The target is the anti-sigma regulatory factor (Ser/Thr protein kinase) from *Eubacterium cellulosolvens*, possibly one domain of it: MNGNVTVELTIESKLENVELLTDWINTIMEGCSYPRKIQTKIDVVIDELFSNIVYYAYPDFVGKTTIRLEIPEDRSSLTMVFIDSGEEYNPLVFEDPDITLPADDRAIGGLGILVVKSLMDDIRYERKDNQNFLSLYKATT
The starting binder is a minibinder of 71 residues: MTPREIALLDARIFLRHLQIALESVEDDFADFLKRRKLGGGTDAERRHLQRLMAIHRAAIEDTEARIRRLE

In silico complex, binder last:
């Protein structure tokens, strides 16, 4: 695969569709010769974020999520954008858990986003045009 | 699946995700130590990476304990 790659997939926001998304992204990343270790990290990020969209952006009905994948020609990085028209939901507002507290006292809702933050190099959120945009960047070289 | 079986599956999946994330942070810390030997890196970066490892290790212990309760 040569040149810059920008592709999108739009799927219904159902947990059972996570495999469609990961299969789609893995096919593209394999075609761009990304290392398996990077593909594994992206799969984890998708699992955590797509579940959040299903639960928090669309609590009462099945919506749609668009995933945009942007890959520069030199394959030095990857940008992934999650776009949905659900309720406003910024996952970046969750505080990191305070590990000095006993386990029962720790905030639970932020653990998935902590995993995502540890795997990606930059994460940005924007609400515009009644849509949520969550942009994730990973340097791969 | 029962609610208990679903919770157990979810906890086991999340444990795997935590382990993958911890490995990534540990790799970053190893790279930081190499840069430190060459005079690079900052104390703020060191503290950040150490904090992330500690958070993931605590979450792993919590999740392992939850799995034991559900089994």

The binding site combines two helical stretches of the target with a nearby loop. One stretch runs from Lys37 to Glu48 and the other from Leu111 to Leu119, while the loop contributes Asp96, Pro97, Ile99 and Ala103. Val44, Leu111, Leu114, Val115 and Leu119 offer greasy surface; Lys37, Lys41, Asp47 and Glu48 add charge around it.

The starting binder was modelled with two helices against this site. From helix 1, Phe14, His17, Ile20 and Ala21 packed against the target's helices, and Asp27 formed a salt bridge with Lys37. From helix 2, Ile55, His56 and Ala58 covered Leu114 and Ile99, while Arg51 and Asp62 paired with the target's Asp96 and Arg106. All structures and binding effects described here are computed estimates, and only experiment could confirm them.

The first mutant carried His17Val, in helix 1, and was predicted to underperform the starting design by a wide margin. The starting design therefore remained the current lead. His17 had packed on the target's Val44 and Asp47 and hydrogen-bonded to Glu48. Valine cannot make that hydrogen bond, which may explain part of the loss, but the mutant's pose was too uncertain to show its new contacts.

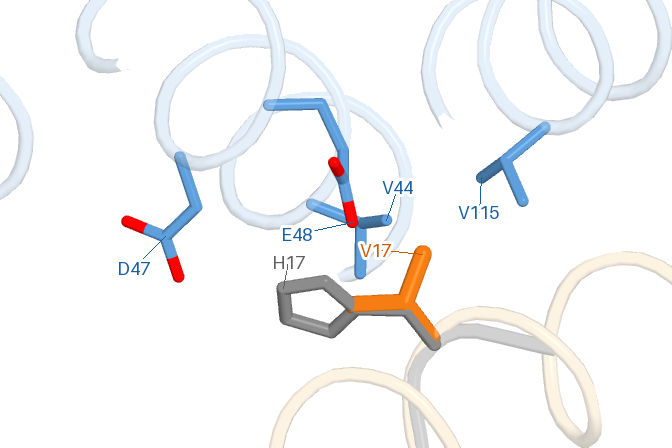
His17Val laid onto the earlier pose, with the old side chain in gray, the new one in orange, and target residues Val44, Asp47, Glu48 and Val115 in blue. Each close-up shows one of several predicted models, with close polar atoms joined by dashes; the text follows the consensus of the predictions, so the two can differ.

The next mutant tested Leu18Ile, also in helix 1, and its affinity for the target was estimated to be close to that of the current lead, which was retained. Both side chains made only slight contact with the target's Val115. The two are equally greasy and similar in size, so a small effect at this marginal position is unsurprising. Elsewhere, the binder's Ala59 gained packing on Leu111.

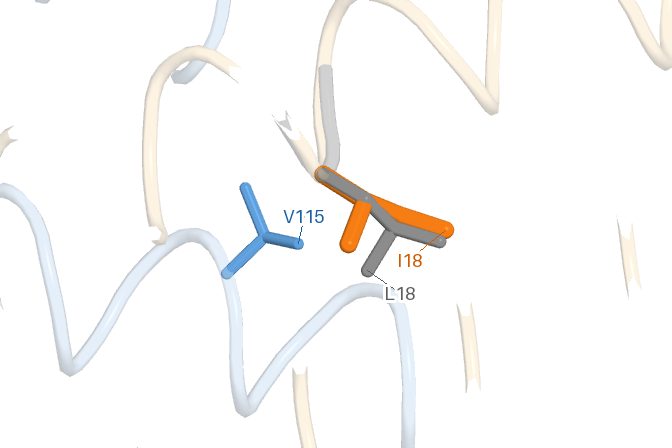
Leu18Ile beside the target's Val115.

Ile20Trp came next, in the middle of helix 1, and its predicted effect on binding was strongly detrimental. The lead did not change. Ile20 had packed on the target's Val44. Tryptophan is much larger, and the likeliest reason is that the space there could not hold it, although no reliable pose was available to confirm this.

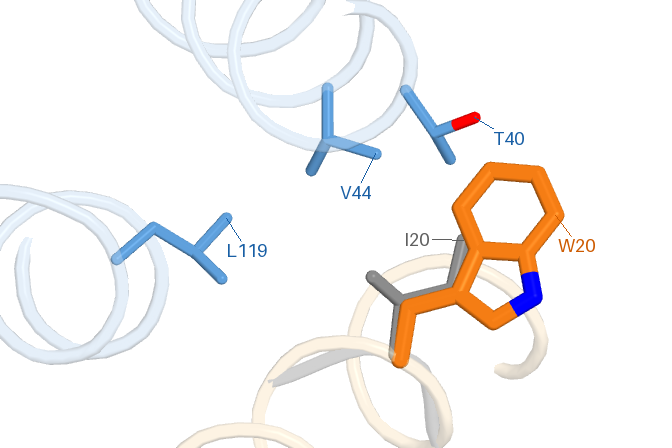
Ile20Trp laid onto the earlier pose, near the target's Thr40, Val44 and Leu119.

Another mutant combined three helix 1 mutations, Ala21Val, Glu23Leu and Ser24Thr. With them introduced, the predicted affinity fell sharply, and the current lead stood. Ala21 had packed on the target's Val115 and Leu119, whereas Glu23 had lightly touched Lys37 and Ser24 had grazed Lys41, Ser118 and Leu119. Added bulk at the close-packed Ala21 is one possible cause, as is the lost negative charge near Lys37. The mutant had no dependable pose, and its mutations cannot be judged separately.

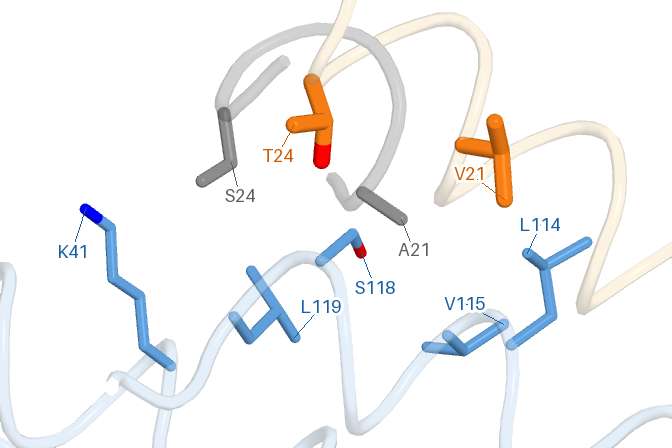
Ala21Val and Ser24Thr, near the target's Lys41, Leu114, Val115, Ser118 and Leu119.

If Glu23Asp in helix 1 were introduced together with Ala58Met and Asp62Ser in helix 2, binding was expected to weaken, so the lead was kept. Glu23 had only brushed the target's Lys37, Ala58 had packed on Ile99, and Asp62 had formed a salt bridge with Arg106. Serine carries no charge to maintain that bridge, and methionine is far bulkier than alanine. Either change could have contributed, but the replacement contacts were not confidently modelled.

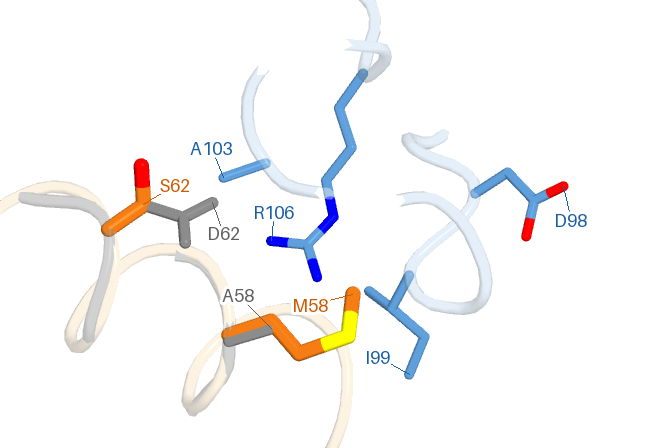
Ala58Met and Asp62Ser laid onto the earlier pose, with the target's Asp98, Ile99, Ala103 and Arg106.

Phe14Ser, Ala21Ser and Glu23Lys were then tried together in helix 1; binding to the target held roughly steady, per the model, and the lead remained in place. The binder shifted in its predicted pose. Phe14 had packed on Glu48 and Leu111, while Ser14 packed on Asp47. Ser21 kept only light contacts with Thr40, Lys41, Val44 and Leu119, and Lys23 had no lasting contact. Asp27's salt bridge with Lys37 and His56's hydrogen bond to Ser118 also disappeared. These losses do not explain the unchanged prediction.

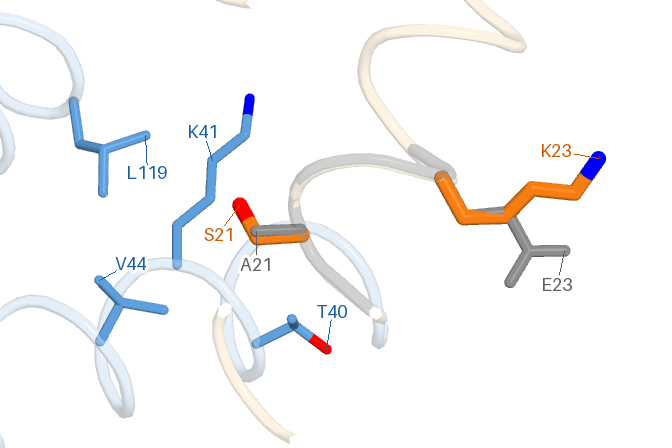
Ala21Ser and Glu23Lys, with the old binder laid onto the new pose, near the target's Thr40, Lys41, Val44 and Leu119.

The mutant bearing Phe14His alone, in helix 1, was predicted to match the current lead, which was not replaced. Phe14 had packed on the target's Glu48 and Leu111; His14 retained the packing on Leu111 only. Histidine is smaller and more polar but still aromatic, so its flat ring may have preserved enough of the original contact.

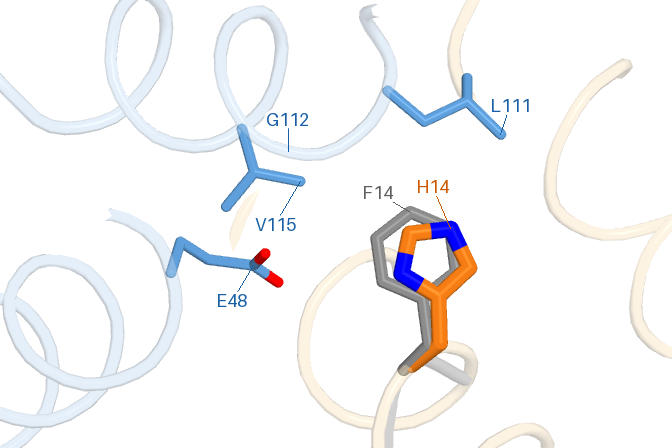
Phe14His, near the target's Glu48, Leu111, Gly112 and Val115.

Asp27Tyr in helix 1 was combined with Arg51Tyr and Asp62Glu in helix 2, and the mutant's affinity was estimated to be close to that of the current lead, which stayed unchanged. Asp27, Arg51 and Asp62 had each formed a salt bridge, with Lys37, Asp96 and Arg106 respectively. Tyr27 found no stable contact, but Tyr51 packed on Asp96 and Ile99 and hydrogen-bonded to the backbone of Pro97, while Glu62 packed on Ala103. Those new contacts may have offset the lost charge pairs and Ala58's lost packing on Ile99.

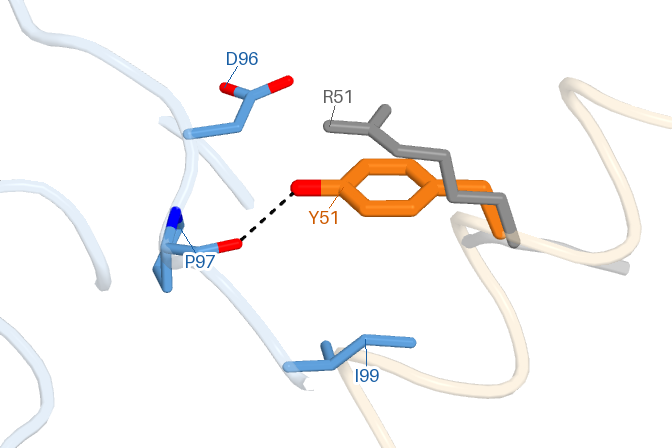
Arg51Tyr at the target loop containing Asp96, Pro97 and Ile99.

Glu23Lys was next made alone, in helix 1, and its predicted effect was detrimental. The lead was retained. Glu23 had lain close to the target's Lys37 with only light contact. Lysine places a positive charge near another positive charge, so repulsion is a reasonable inference, although the mutant's pose was not reliable. The same mutation had accompanied a neutral result in the earlier combination, where the binder had shifted.

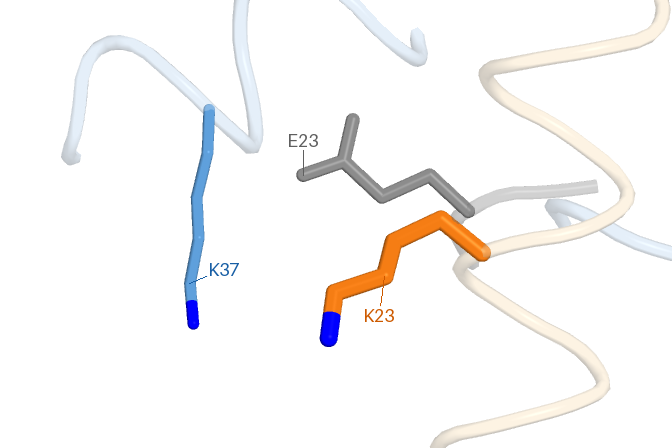
Glu23Lys, near the target's Lys37.

With Asp62Gln introduced in helix 2, the predicted affinity rose, and this mutant became the current lead. Asp62 had formed a salt bridge with the target's Arg106; Gln62 merely touched Leu101. Ala21's packing on Leu119 and Ile55's packing on Ile99 were lost as well. The contact changes therefore do not account for the gain, though a longer, neutral side chain may suit this loop better than a buried or poorly paired charge.

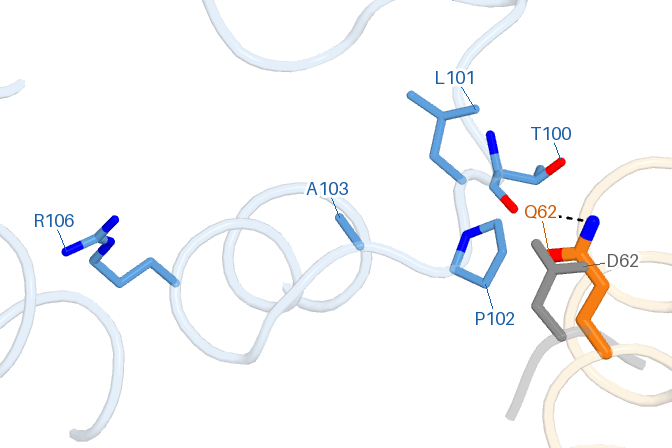
Asp62Gln, near the target's Thr100, Leu101, Pro102, Ala103 and Arg106.

If His56Tyr were introduced into helix 2 of this new lead, binding was expected to improve, and the mutant was carried forward. His56 had packed on the target's Leu114 and hydrogen-bonded to Ser118. Tyr56 kept both interactions, extended its packing to Val115 and Ser118, and hydrogen-bonded to the backbone of Leu114 and Val115. A larger aromatic ring with a polar hydroxyl can serve both needs, which probably helped. Glu23 also gained a salt bridge with Lys37, while Ile20 and Leu52 gained packing on Leu119 and Leu114. Phe14 lost its packing on Glu48.

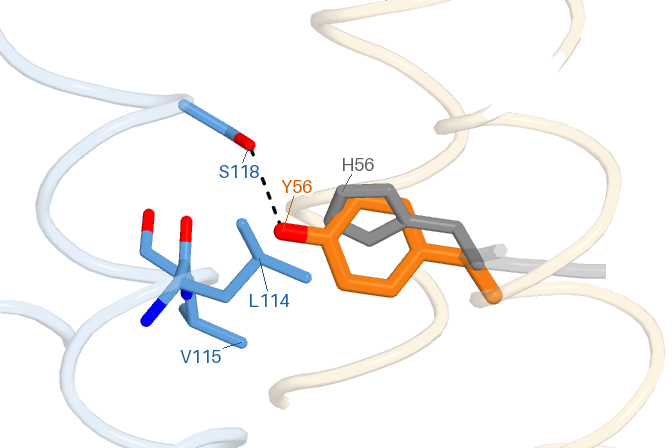
His56Tyr, near the target's Leu114, Val115 and Ser118.

Leu9Lys and Ser24Ala in helix 1 were tried with Thr63Gln in helix 2; binding to the target rose, per the model, and the triple mutant became the current lead. Positions 9 and 63 had no lasting target contact before or after. Ser24 had hydrogen-bonded to the backbone of Ser118, whereas Ala24 only touched Lys41, Ser118 and Leu119. Phe14 regained packing on Glu48. These contacts do not clearly explain the improvement, and none of the three mutations can claim it alone.

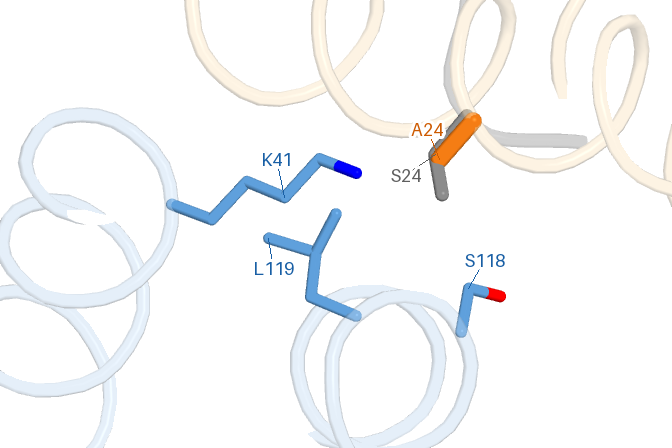
Ser24Ala, near the target's Lys41, Ser118 and Leu119.

The next mutant joined Glu23Met and Asp27Gln in helix 1 with Ile55Leu in helix 2, and was predicted to underperform the current lead, which was kept. Glu23 and Asp27 had both formed salt bridges with the target's Lys37; neither replacement made a stable contact. Leu55 preserved Ile55's packing on Ile99 and Leu114. Losing both negative charges opposite Lys37 is the likeliest cause, although the mutations were not separated.

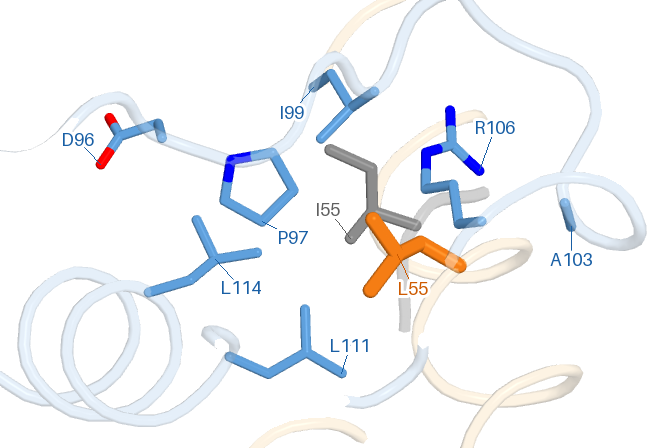
Ile55Leu, near the target's Asp96, Pro97, Ile99, Ala103, Arg106, Leu111 and Leu114.

For Phe14Tyr, in helix 1, the estimated affinity was lower than that of the current lead, which therefore stood. Phe14 had packed on the target's Glu48 and Leu111, but Tyr14 made only light contact with them, and His17 lost its packing on Glu48. The added hydroxyl may have disturbed a close fit. Polarity alone seems an insufficient explanation, since histidine had been tolerated here in the starting design.

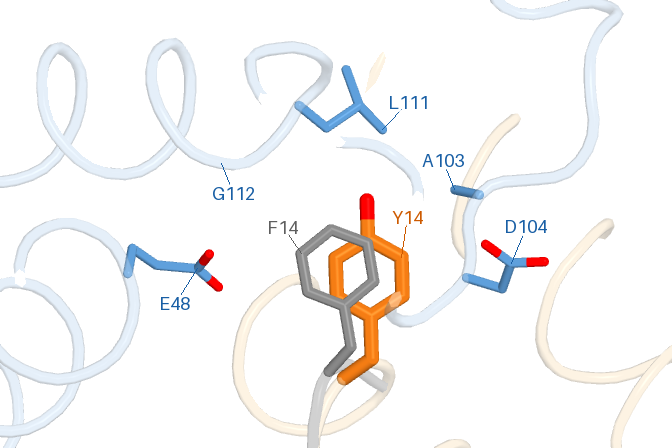
Phe14Tyr, near the target's Glu48, Ala103, Asp104, Leu111 and Gly112.

Ile20Val, in helix 1, was predicted to have a neutral effect on binding, leaving the current lead unchanged. Ile20 had packed on the target's Val44 and Leu119. Val20 maintained both contacts and also packed on Thr40. Valine is slightly smaller but shares isoleucine's branching close to the backbone, which may be why the fit survived.

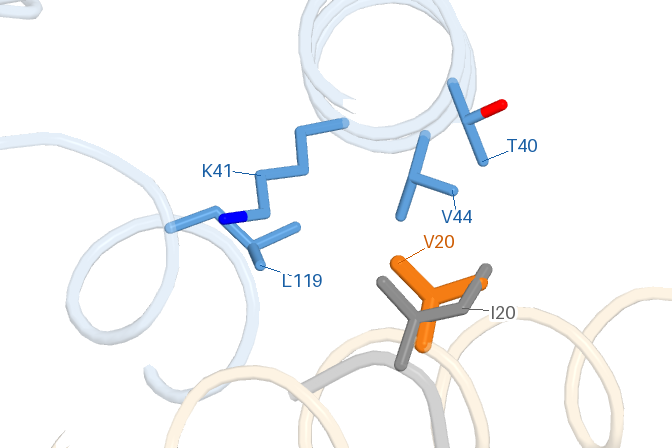
Ile20Val, near the target's Thr40, Lys41, Val44 and Leu119.

With Asp28Gln introduced in helix 1, the predicted affinity fell sharply, and the lead was not replaced. Asp28 had made no stable target contact, while Gln28 hydrogen-bonded to the backbone of Ser118. That gain came with losses elsewhere: His17 no longer packed on Glu48, and Asp27 lost its salt bridge with Lys37. The new hydrogen bond may have come at the expense of better-placed neighbors.

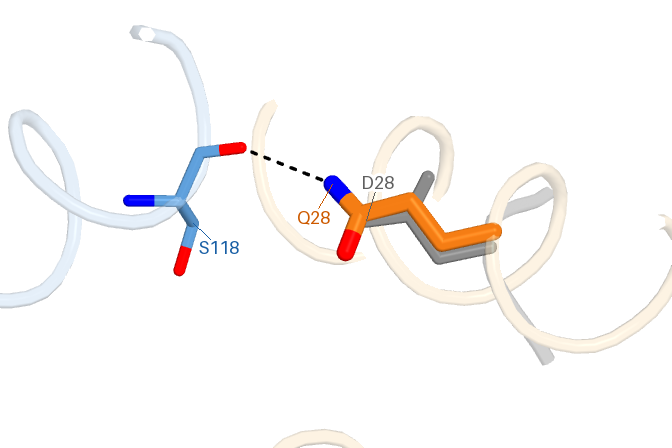
Asp28Gln, near the target's Ser118.

If Gln62Asp were introduced into helix 2, restoring the starting residue, binding was expected to weaken, and the lead kept its glutamine. Gln62 had lightly touched the target's Ile99 and Ala103, whereas Asp62 made no stable contact. The shorter, charged side chain may simply be less suited to this mostly greasy patch.

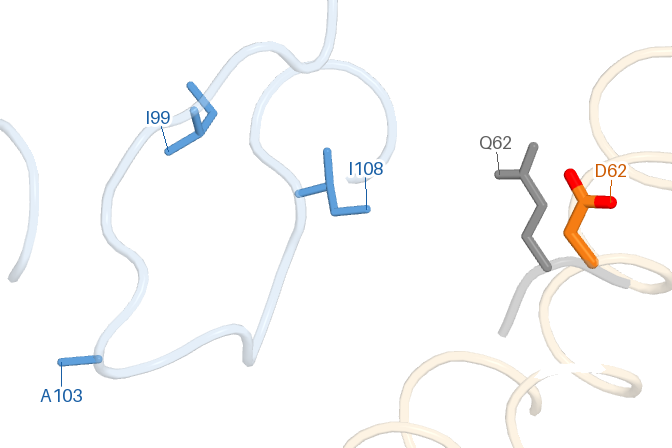
Gln62Asp, near the target's Ile99, Ala103 and Ile108.

Ile20Leu was then tried in helix 1; binding to the target dropped markedly, per the model, and the current lead held its place. Ile20 had packed on Val44 and Leu119, but Leu20 packed only on Thr40. Leucine is as greasy as isoleucine and similar in size, so the difference probably lies in where the side chain branches.

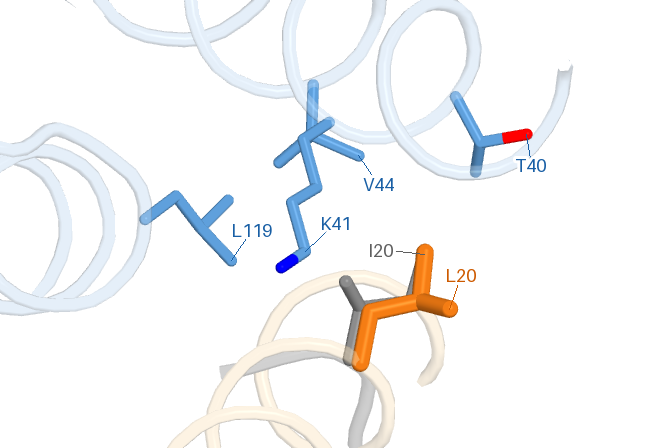
Ile20Leu, near the target's Thr40, Lys41, Val44 and Leu119.

A mutant combining His17Val and Val25Ser in helix 1 with Leu52Trp in helix 2 was predicted to underperform the current lead by a wide margin, so the lead was unchanged. His17 had packed on Val44, Asp47 and Glu48 and hydrogen-bonded to Glu48; Val25 had touched Ser118, and Leu52 had packed on Leu114. Loss of the histidine's polar contact is a plausible contributor, but the pose was unreliable and the other mutations may also have mattered.

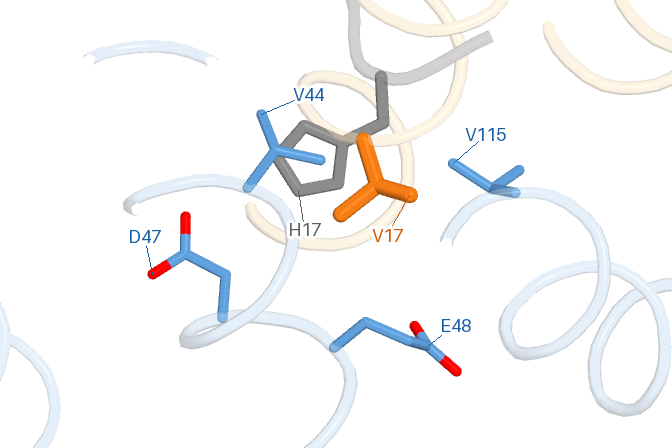
His17Val, near the target's Val44, Asp47, Glu48 and Val115.

The best design overall was the lead carrying Leu9Lys, Ser24Ala, His56Tyr, Asp62Gln and Thr63Gln, predicted to bind far better than the starting design: MTPREIALKDARIFLRHLQIALEAVEDDFADFLKRRKLGGGTDAERRHLQRLMAIYRAAIEQQEARIRRLE

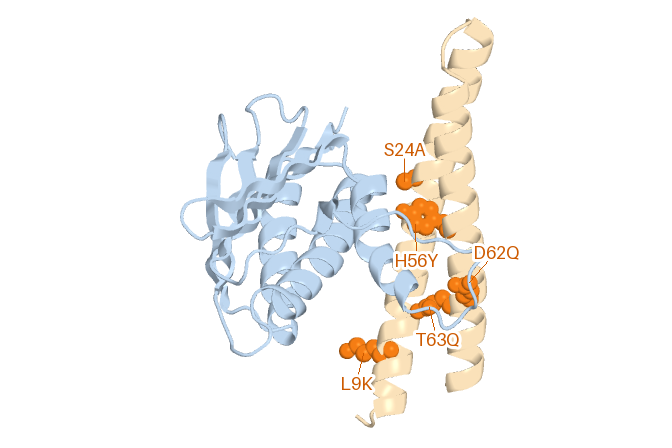
The whole final complex, with the target in pale blue, the binder in pale orange, and the side chains that differ from the start as orange spheres.

For this target, the predictions favor a binder whose first helix places a compact, greasy side chain branched near the backbone at position 20, against Val44 and Leu119. Isoleucine and valine served there; leucine and tryptophan did not. Position 17 favors histidine, which can both pack and hydrogen-bond to Glu48. Position 14 accepts phenylalanine, and histidine was tolerated in the starting design, but tyrosine was disfavored later.

Opposite Lys37, negative charge at position 23 is favored, and lysine alone there is best avoided. Asp27 probably helps too, though its replacements were tested only in combinations. Asp28 is worth keeping despite its lack of direct contact. Small alanines at 21 and 58 appear suitable, but evidence against bulkier residues there is also confounded.

On the second helix, tyrosine at 56 is favored for combining ring packing with hydrogen bonds around Leu114, Val115 and Ser118. Glutamine at 62 is preferred over aspartate, even though its contacts are light. The benefit of the changes at 9, 24 and 63 belongs to the set, not to any one of them. More broadly, a new hydrogen bond or salt bridge is no guarantee of stronger predicted binding if it disturbs the packing around it.